# Side-chain choices in a minibinder against a DUF1878 family protein

The target, a DUF1878 family protein from Bacillaceae: MKDYHEAETASFHLHLLSKIMDMDKYPFTKLIIERNLTKAEYIELMDRLSLLNQQFEVQTKEGLLDFSSLLLHFAGMLTEKLEPNQTIYALKEEGVYPSLMETFITILKQTKE

The starting minibinder, 91 residues long: GPATFYIDTTPAEARRRRSGKYPDSFFDGIRFGAVPDGDRVVIVAFVPEDLVDVDEEELLDLADDLVEYQVDLHGIPDETPLKVVIVLVPN

Co-folded model of the target and the binder:
Amino acid sequence: MKDYHEAETASFHLHLLSKIMDMDKYPFTKLIIERNLTKAEYIELMDRLSLLNQQFEVQTKEGLLDFSSLLLHFAGMLTEKLEPNQTIYALKEEGVYPSLMETFITILKQTKE
Amino acid sequence: GPATFYIDTTPAEARRRRSGKYPDSFFDGIRFGAVPDGDRVVIVAFVPEDLVDVDEEELLDLADDLVEYQVDLHGIPDETPLKVVIVLVPN
């Protein structure tokens, strides 16, 4: 009883906060909320991104110029709750691994030629 | 329509349904590959949206032909669970 009422009040306060926040400034955080990702799903996504960025840094130091395989891994491992193209742009805009995300965007732009 | 299309299948199912609409030269011109995901394999392709009619039937035909093309490249067993992820890339 008490816990249900407290949860309802918290949900109401979150709704009020959402009305006053400019979520367009935080497009990746906005996606997490809008697509209803759980904490566990978010942590897994961030862990996978960290590993991909580590590979990106190593491969860059080794002189690799084509990172298509990392983009394929990202898209293939991403939860179906998130669309790959939209997520990449959102991560770039929020500054999450921006060099890796810019590299992905460059590959995506090259595909349309 | 969705920007990304998902198909669960197997190499055997894709071979049985194969359309033949998409030749090897189509796949030579796009980015795709296989990624392990636990007990299944995920086949990802980035396809320019202007190269395909964006409707569910056409994307299923593309997915079946892609699986056939990819299976020939890697020799994946016939009953391996596959998830095909077709990411449409806007112009």
């Amino acid at each position: 009883m008490k816990d249900y009422h407290e949860a309802e009040t918290a949900s109401f306060h979150l709704h009020l906060l959402s009305k006053i926040m400019d979520m367009d400034k935080y497009p990746f955080t906005k996606l997490i909320i809008e697509r209803n990702l759980t904490k566990a799903e978010y942590i897994e996504l961030m862990d996978r991104l960290s590993l991909l960025n580590q590979q990106f840094e190593v491969q860059t130091k080794e002189g690799l110029l084509d990172f298509s395989s990392l983009l394929l891994h990202f898209a293939g491992m991403l939860t179906e709750k998130l669309e790959p193209n939209q997520t990449i742009y959102a991560l770039k805009e929020e500054g999450v691994y921006p060099s890796l995300m810019e590299t992905f965007i460059t590959i995506l732009k090259q595909t349309k030629e | 329509g969705p920007a990304t299309f998902y198909i669960d299948t197997t190499p055997a199912e894709a071979r049985r349904r194969r359309s033949g609409k998409y030749p090897d030269s189509f796949f030579d011109g796009i980015r795709f590959g296989a990624v392990p995901d636990g007990d299944r394999v995920v086949i990802v392709a980035f396809v320019p949206e202007d190269l395909v009619d964006v409707d569910e039937e056409e994307l299923l035909d593309l997915a079946d032909d892609l699986v056939e093309y990819q299976v020939d490249l890697h020799g994946i067993p016939d009953e391996t669970p596959l998830k095909v992820v077709i990411v449409l890339v806007p112009n």

The site is mostly helical. Target Leu71, Leu72, Ala75, Ile107 and Leu108 offer nonpolar surface, Ser68 and Thr111 offer hydroxyl groups, and a loop carries the acidic Glu80 and Glu83. The binder meets this surface with four β-strands.

All effects on binding here, like the structures behind them, come from a model's predictions and have not been tested experimentally. Each step makes one or more substitutions in the incumbent, the best design so far, and is compared with it.

## 1. Pro36→Asp/Leu88→His

This pair leaves predicted binding about the same and is not kept. Neither proline nor aspartate at binder position 36, on strand 2, holds a lasting contact. Position 88, on strand 4, hydrogen-bonds to target Asn85 through its backbone, which histidine can do too. A new salt bridge from binder Asp37 to target Arg48 brings no net benefit.

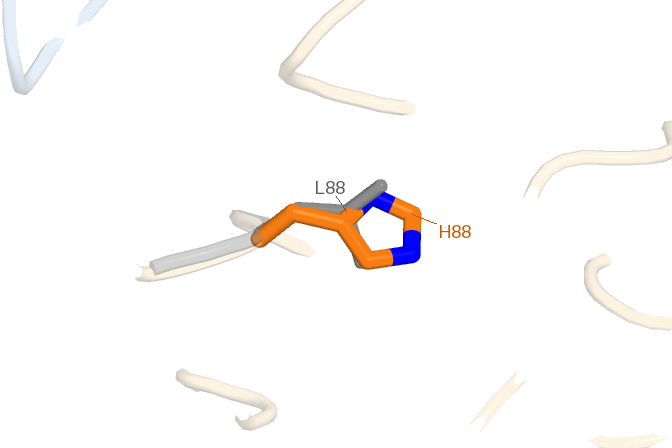
Leu88→His, with the old side chain gray and the new one orange; target residues, blue elsewhere, are too distant to draw. The close-ups each come from a single predicted structure, whose polar contacts are dashed; the discussion ignores those that don't recur across predictions.

## 2. Gly33→Asp/Leu88→Ile

The variant ties with the incumbent in silico, so the start stays. On strand 2, Asp33 rests against target Leu72, which glycine only grazes, although a carboxylate is a poor partner for leucine. Binder Ile88 preserves the backbone bond to target Asn85.

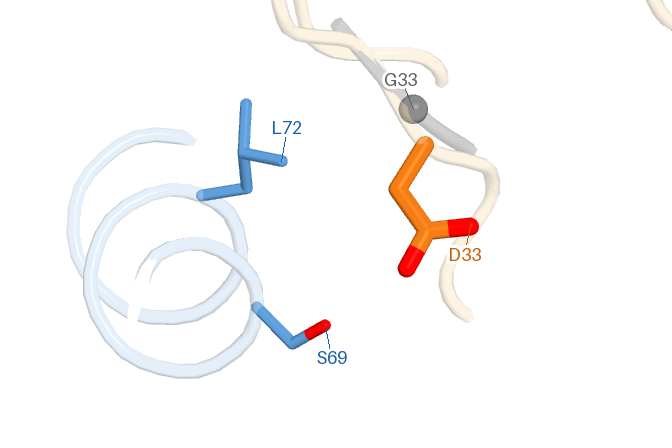
Gly33→Asp beside target Ser69 and Leu72.

## 3. Arg31→Leu

Leucine is predicted to improve binding and is carried forward. On strand 2, arginine hydrogen-bonds to target Ser68, Gln110 and Thr111 and lies against Ile107. Leucine instead settles against target Ser68, Leu71 and Leu72, while binder Val35 also gains contact with Leu72. Burying nonpolar surface probably repays more than the lost hydrogen bonds, which must compete with water.

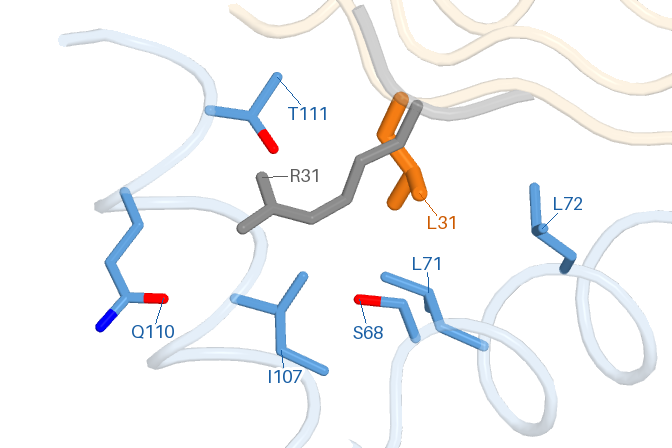
Arg31→Leu among target Ser68, Leu71, Leu72, Ile107, Gln110 and Thr111.

## 4. Phe32→Trp/Gly33→Tyr

This variant is a far poorer predicted binder and is dropped. Both original strand 2 residues only brush target Leu72. The variant cannot be placed reliably on the target, so its contacts are unknown. The added bulk may crowd the interface or disturb the binder's fold, but neither substitution can be blamed alone.

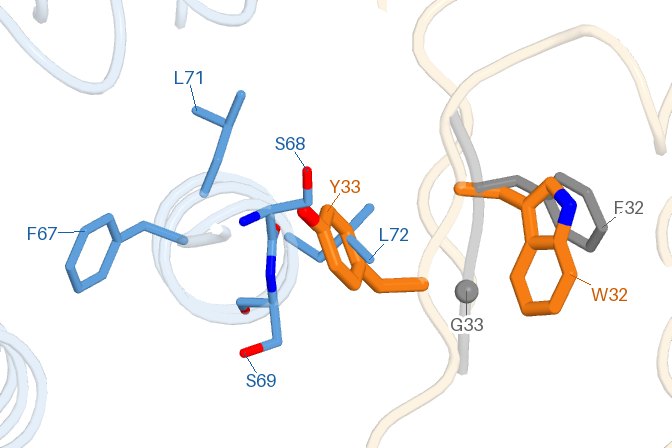
Phe32→Trp/Gly33→Tyr laid onto the earlier design's pose, with target Phe67, Ser68, Ser69, Leu71 and Leu72.

## 5. Ala3→Glu

Glutamate is expected neither to help nor to hurt, and alanine stays. On strand 1, Ala3 sits against target Glu83, whereas Glu3 hardly meets it. The like charges may simply keep apart at little cost.

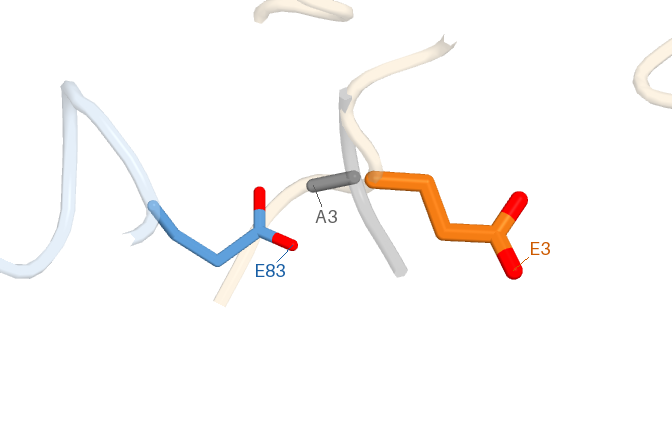
Ala3→Glu near target Glu83.

## 6. Asp37→Phe/Leu88→Ala

Predicted binding hardly moves, and the incumbent stands. On strand 2, Asp37 only skims target Arg48, while Phe37 lies across target His73, Gly76 and Met77. The contacts do not explain why this extra packing earns nothing. Binder Ala88 retains the backbone bond to target Asn85, as histidine and isoleucine do.

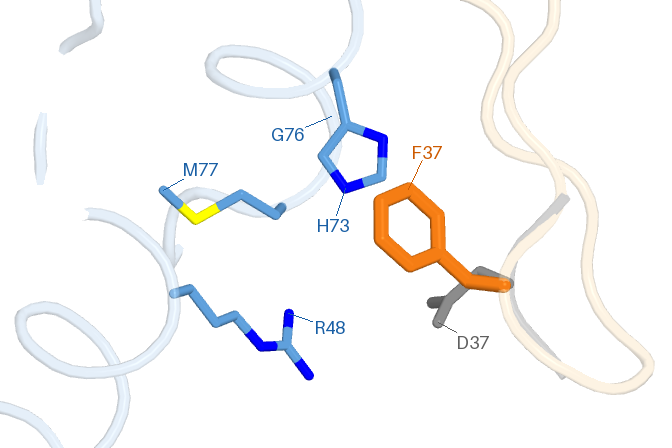
Asp37→Phe with target Arg48, His73, Gly76 and Met77.

## 7. Val87→Leu

This substitution is predicted to weaken binding, so valine remains. Both side chains meet target Pro84 from strand 4, but with leucine, neighbouring binder Leu88 loses its backbone bond to target Asn85. The longer side chain may push the strand out of place. A salt bridge gained between binder Asp37 and target Arg48 does not compensate.

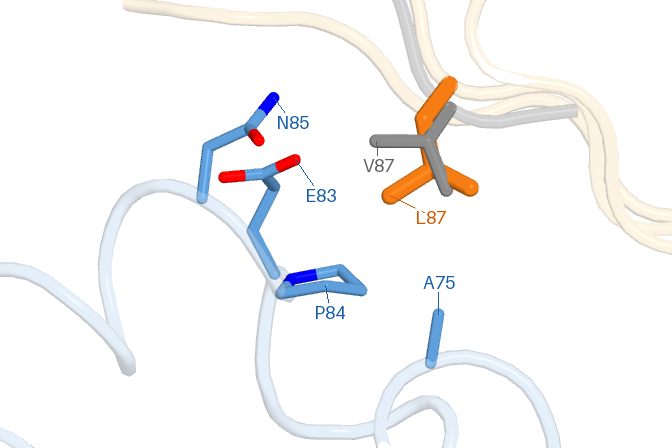
Val87→Leu with target Ala75, Glu83, Pro84 and Asn85.

## 8. Thr4→His/Pro90→Glu

The pair underperforms in silico and is discarded. On strand 1, Thr4 hydrogen-bonds to target Glu83 and touches Pro84; histidine touches both without the bond. In a binder loop, Pro90 has a backbone hydrogen bond to target Lys112, which Glu90 scarcely reaches. Binder Lys83 also loses its salt bridge to target Glu80. This step alone cannot apportion the cost.

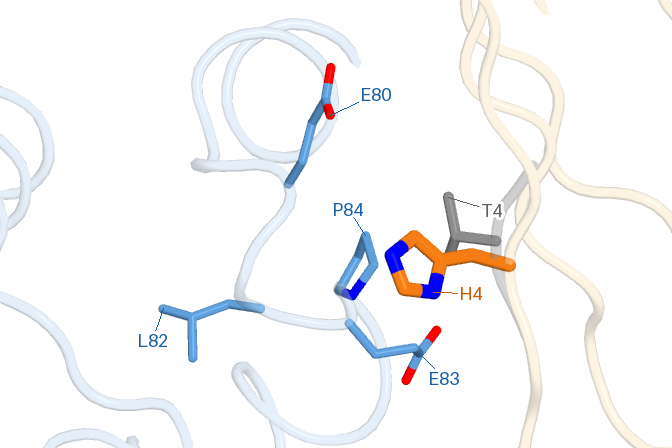
Thr4→His beside target Glu80, Leu82, Glu83 and Pro84.

## 9. Lys83→Arg

Arginine performs on a par with lysine in silico and is not adopted. It keeps the salt bridge from strand 4 to target Glu80, though not lysine's packing against that residue. Either positive side chain appears to serve.

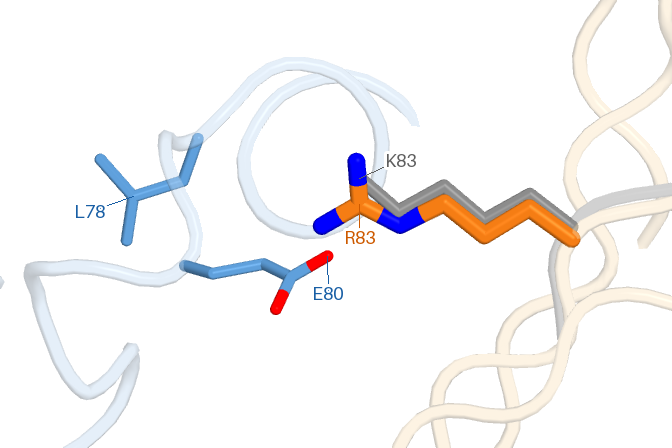
Lys83→Arg with target Leu78 and Glu80.

## 10. Pro90→Glu

Alone, this substitution has little predicted effect and is not kept. The backbone bond to target Lys112 again gives way to a glancing contact, so it seems dispensable. The loss in step 8 therefore probably comes from Thr4→His, by itself or in combination.

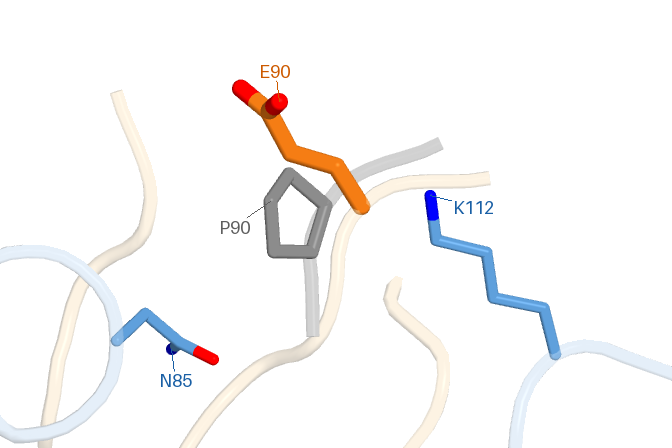
Pro90→Glu near target Asn85 and Lys112.

## 11. Val42→Asn/Val89→Leu

Together these outperform the incumbent in silico, and both are carried forward. On strand 3, Asn42 keeps valine's contact with target Gly76 and adds a hydrogen bond to its backbone, which glycine leaves accessible. On strand 4, Val89 meets target Lys112, while the longer Leu89 also reaches Thr111. Either substitution could supply the gain.

Other contacts shift too. Binder Lys83 gives up its packing and salt bridge with target Glu80 and bonds to the Gly76 backbone. Binder Asp37 pairs with target Arg48, and binder Leu31 loses touch with target Ser68.

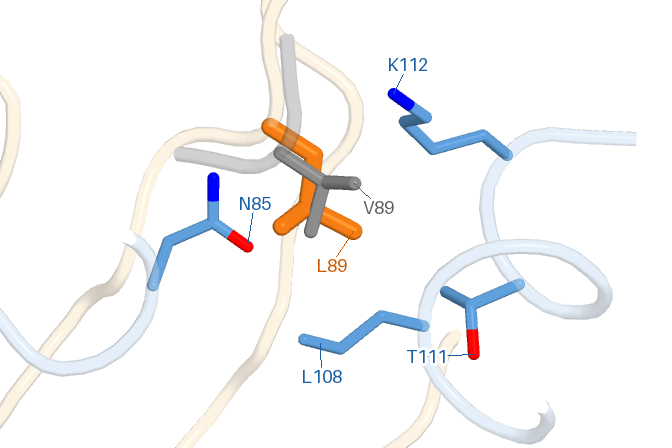
Val89→Leu with target Asn85, Leu108, Thr111 and Lys112.

## 12. Gly29→Lys

Lysine is predicted to strengthen binding and joins the incumbent. In binder helix 2, glycine has no persistent target contact, and lysine only grazes target Thr111. The benefit may be indirect, since binder Leu31, Pro48 and Leu89 gain packing against target Ser68, Thr111 and Leu108, respectively. Lysine favors a helix more than glycine does and may steady this region.

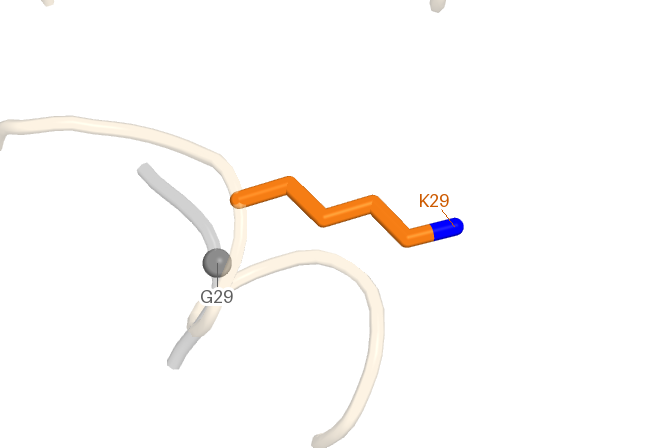
Gly29→Lys, with no target residue near enough to draw.

## 13. Pro90→Trp

Tryptophan gives a comparable predicted binder, so proline stays. The backbone bond to target Lys112 survives. Binder Leu88 makes its backbone bond to target Asn85 again, while binder Leu89 loses target Leu108, and these shifts may cancel.

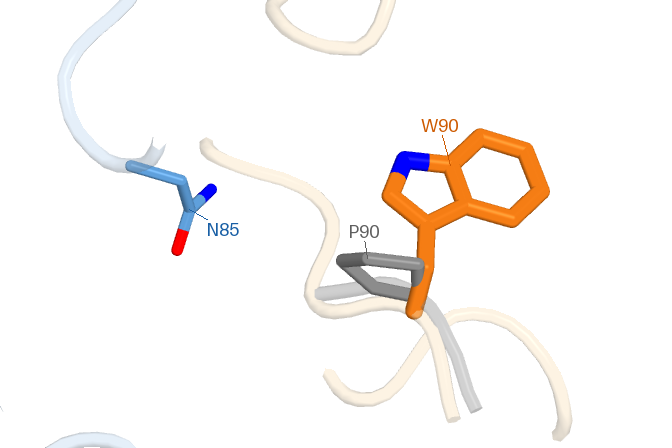
Pro90→Trp near target Asn85.

## 14. Tyr6→His/Leu31→Ser

This pair is expected to hurt binding and is set aside. On strand 1, His6 rests against target Glu80 as tyrosine does. Binder Ser31, however, loses leucine's packing with target Ser68 and Leu72 and only brushes Thr111. In light of step 3, lost nonpolar contact is the likelier cause, although the substitutions are not separated.

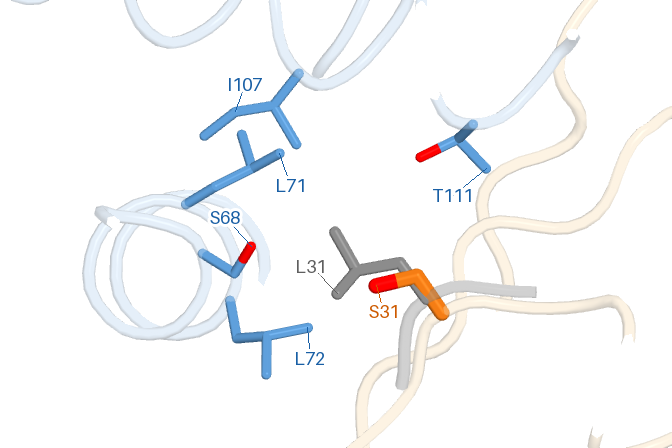
Leu31→Ser among target Ser68, Leu71, Leu72, Ile107 and Thr111.

## 15. Tyr6→Arg

The prediction is essentially unchanged, and tyrosine is retained. Arginine keeps the contact with target Glu80 and adds a hydrogen bond to the backbone of target Leu82. Meanwhile binder Leu31 loses target Leu72, which may offset the new bond.

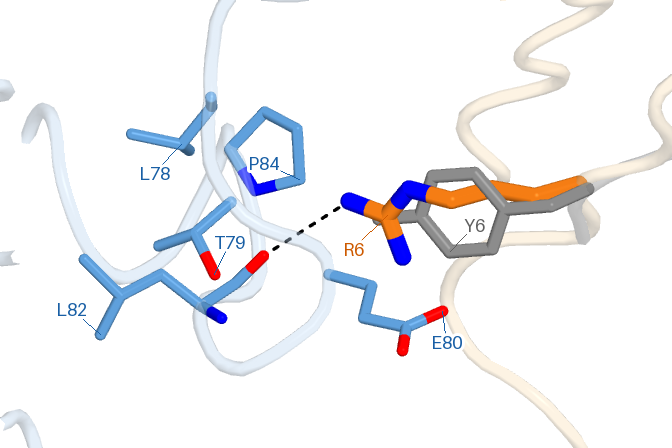
Tyr6→Arg with target Leu78, Thr79, Glu80, Leu82 and Pro84.

## 16. Val87→Met

Methionine is predicted to impair binding and is not kept. It adds target Asn85 to valine's contact with Pro84, but binder Pro48 and Leu89 lose target Thr111 and Leu108, respectively. As with leucine in step 7, a longer side chain here seems to unseat contacts elsewhere.

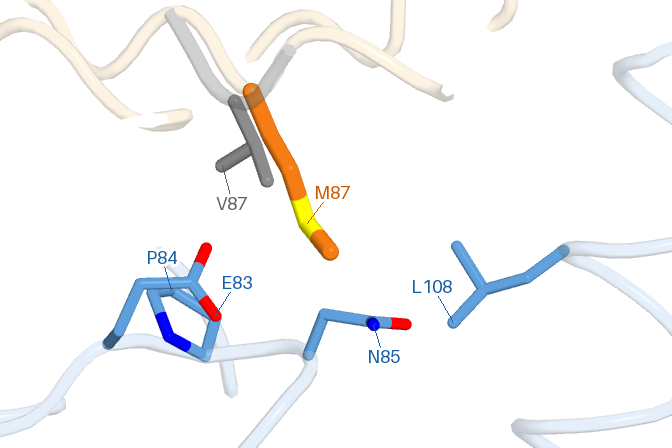
Val87→Met with target Glu83, Pro84, Asn85 and Leu108.

## 17. Pro2→Arg

This variant draws level in silico, leaving the incumbent in place. Position 2 lies in a binder loop where neither residue engages the target consistently, which probably explains the tolerance.

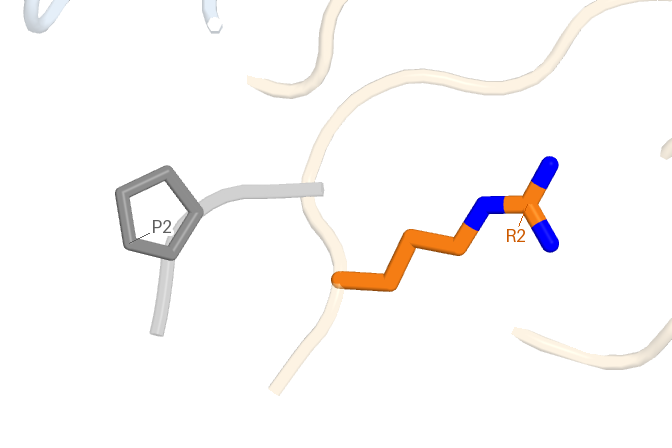
Pro2→Arg, with the old binder laid onto the new pose and no target residue close enough to show.

## What the predictions favor

The best design comes from step 12 and carries Gly29→Lys/Arg31→Leu/Val42→Asn/Val89→Leu. It is a far better predicted binder than the start, and its interface is modelled with confidence.

Its sequence: GPATFYIDTTPAEARRRRSGKYPDSFFDKILFGAVPDGDRVNIVAFVPEDLVDVDEEELLDLADDLVEYQVDLHGIPDETPLKVVIVLLPN

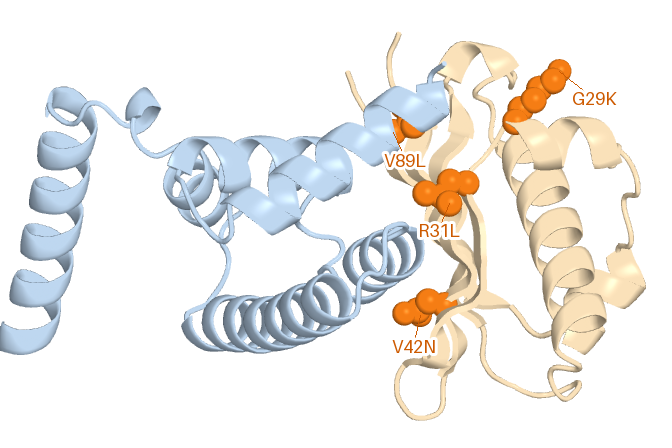
The whole final complex, with the target pale blue, the binder pale orange and side chains that differ from the start as orange spheres.

The predictions favor nonpolar cover for the target's helices. Leucine at binder position 31 joins Val35, Val44 and Phe46 around target Leu72, and Phe46 also reaches target Leu71, Ala75 and Leu108. Binder Pro48 meets target Thr111, while binder Leu89 spans target Leu108, Thr111 and Lys112. Positions 35, 44, 46 and 48 are never varied, so their roles rest on modelled contacts alone.

Polar side chains suit positions with a specific partner: binder Thr4 with target Glu83, and binder Asn42 and Lys83 with the backbone of target Gly76. Asn42 and Leu89 are supported only as a pair, while Lys29 is favored despite little direct contact. The salt bridge from binder Asp37 to target Arg48 is present but does not reliably accompany a gain.

The predictions argue for compact valine at binder position 87, against target Pro84, over leucine or methionine. They disfavor arginine at 31, the bulky Trp32/Tyr33 pair, and probably serine at 31 and histidine at 4. Binder positions 2, 3, 88 and 90 tolerate the replacements tried but show no predicted gain from them.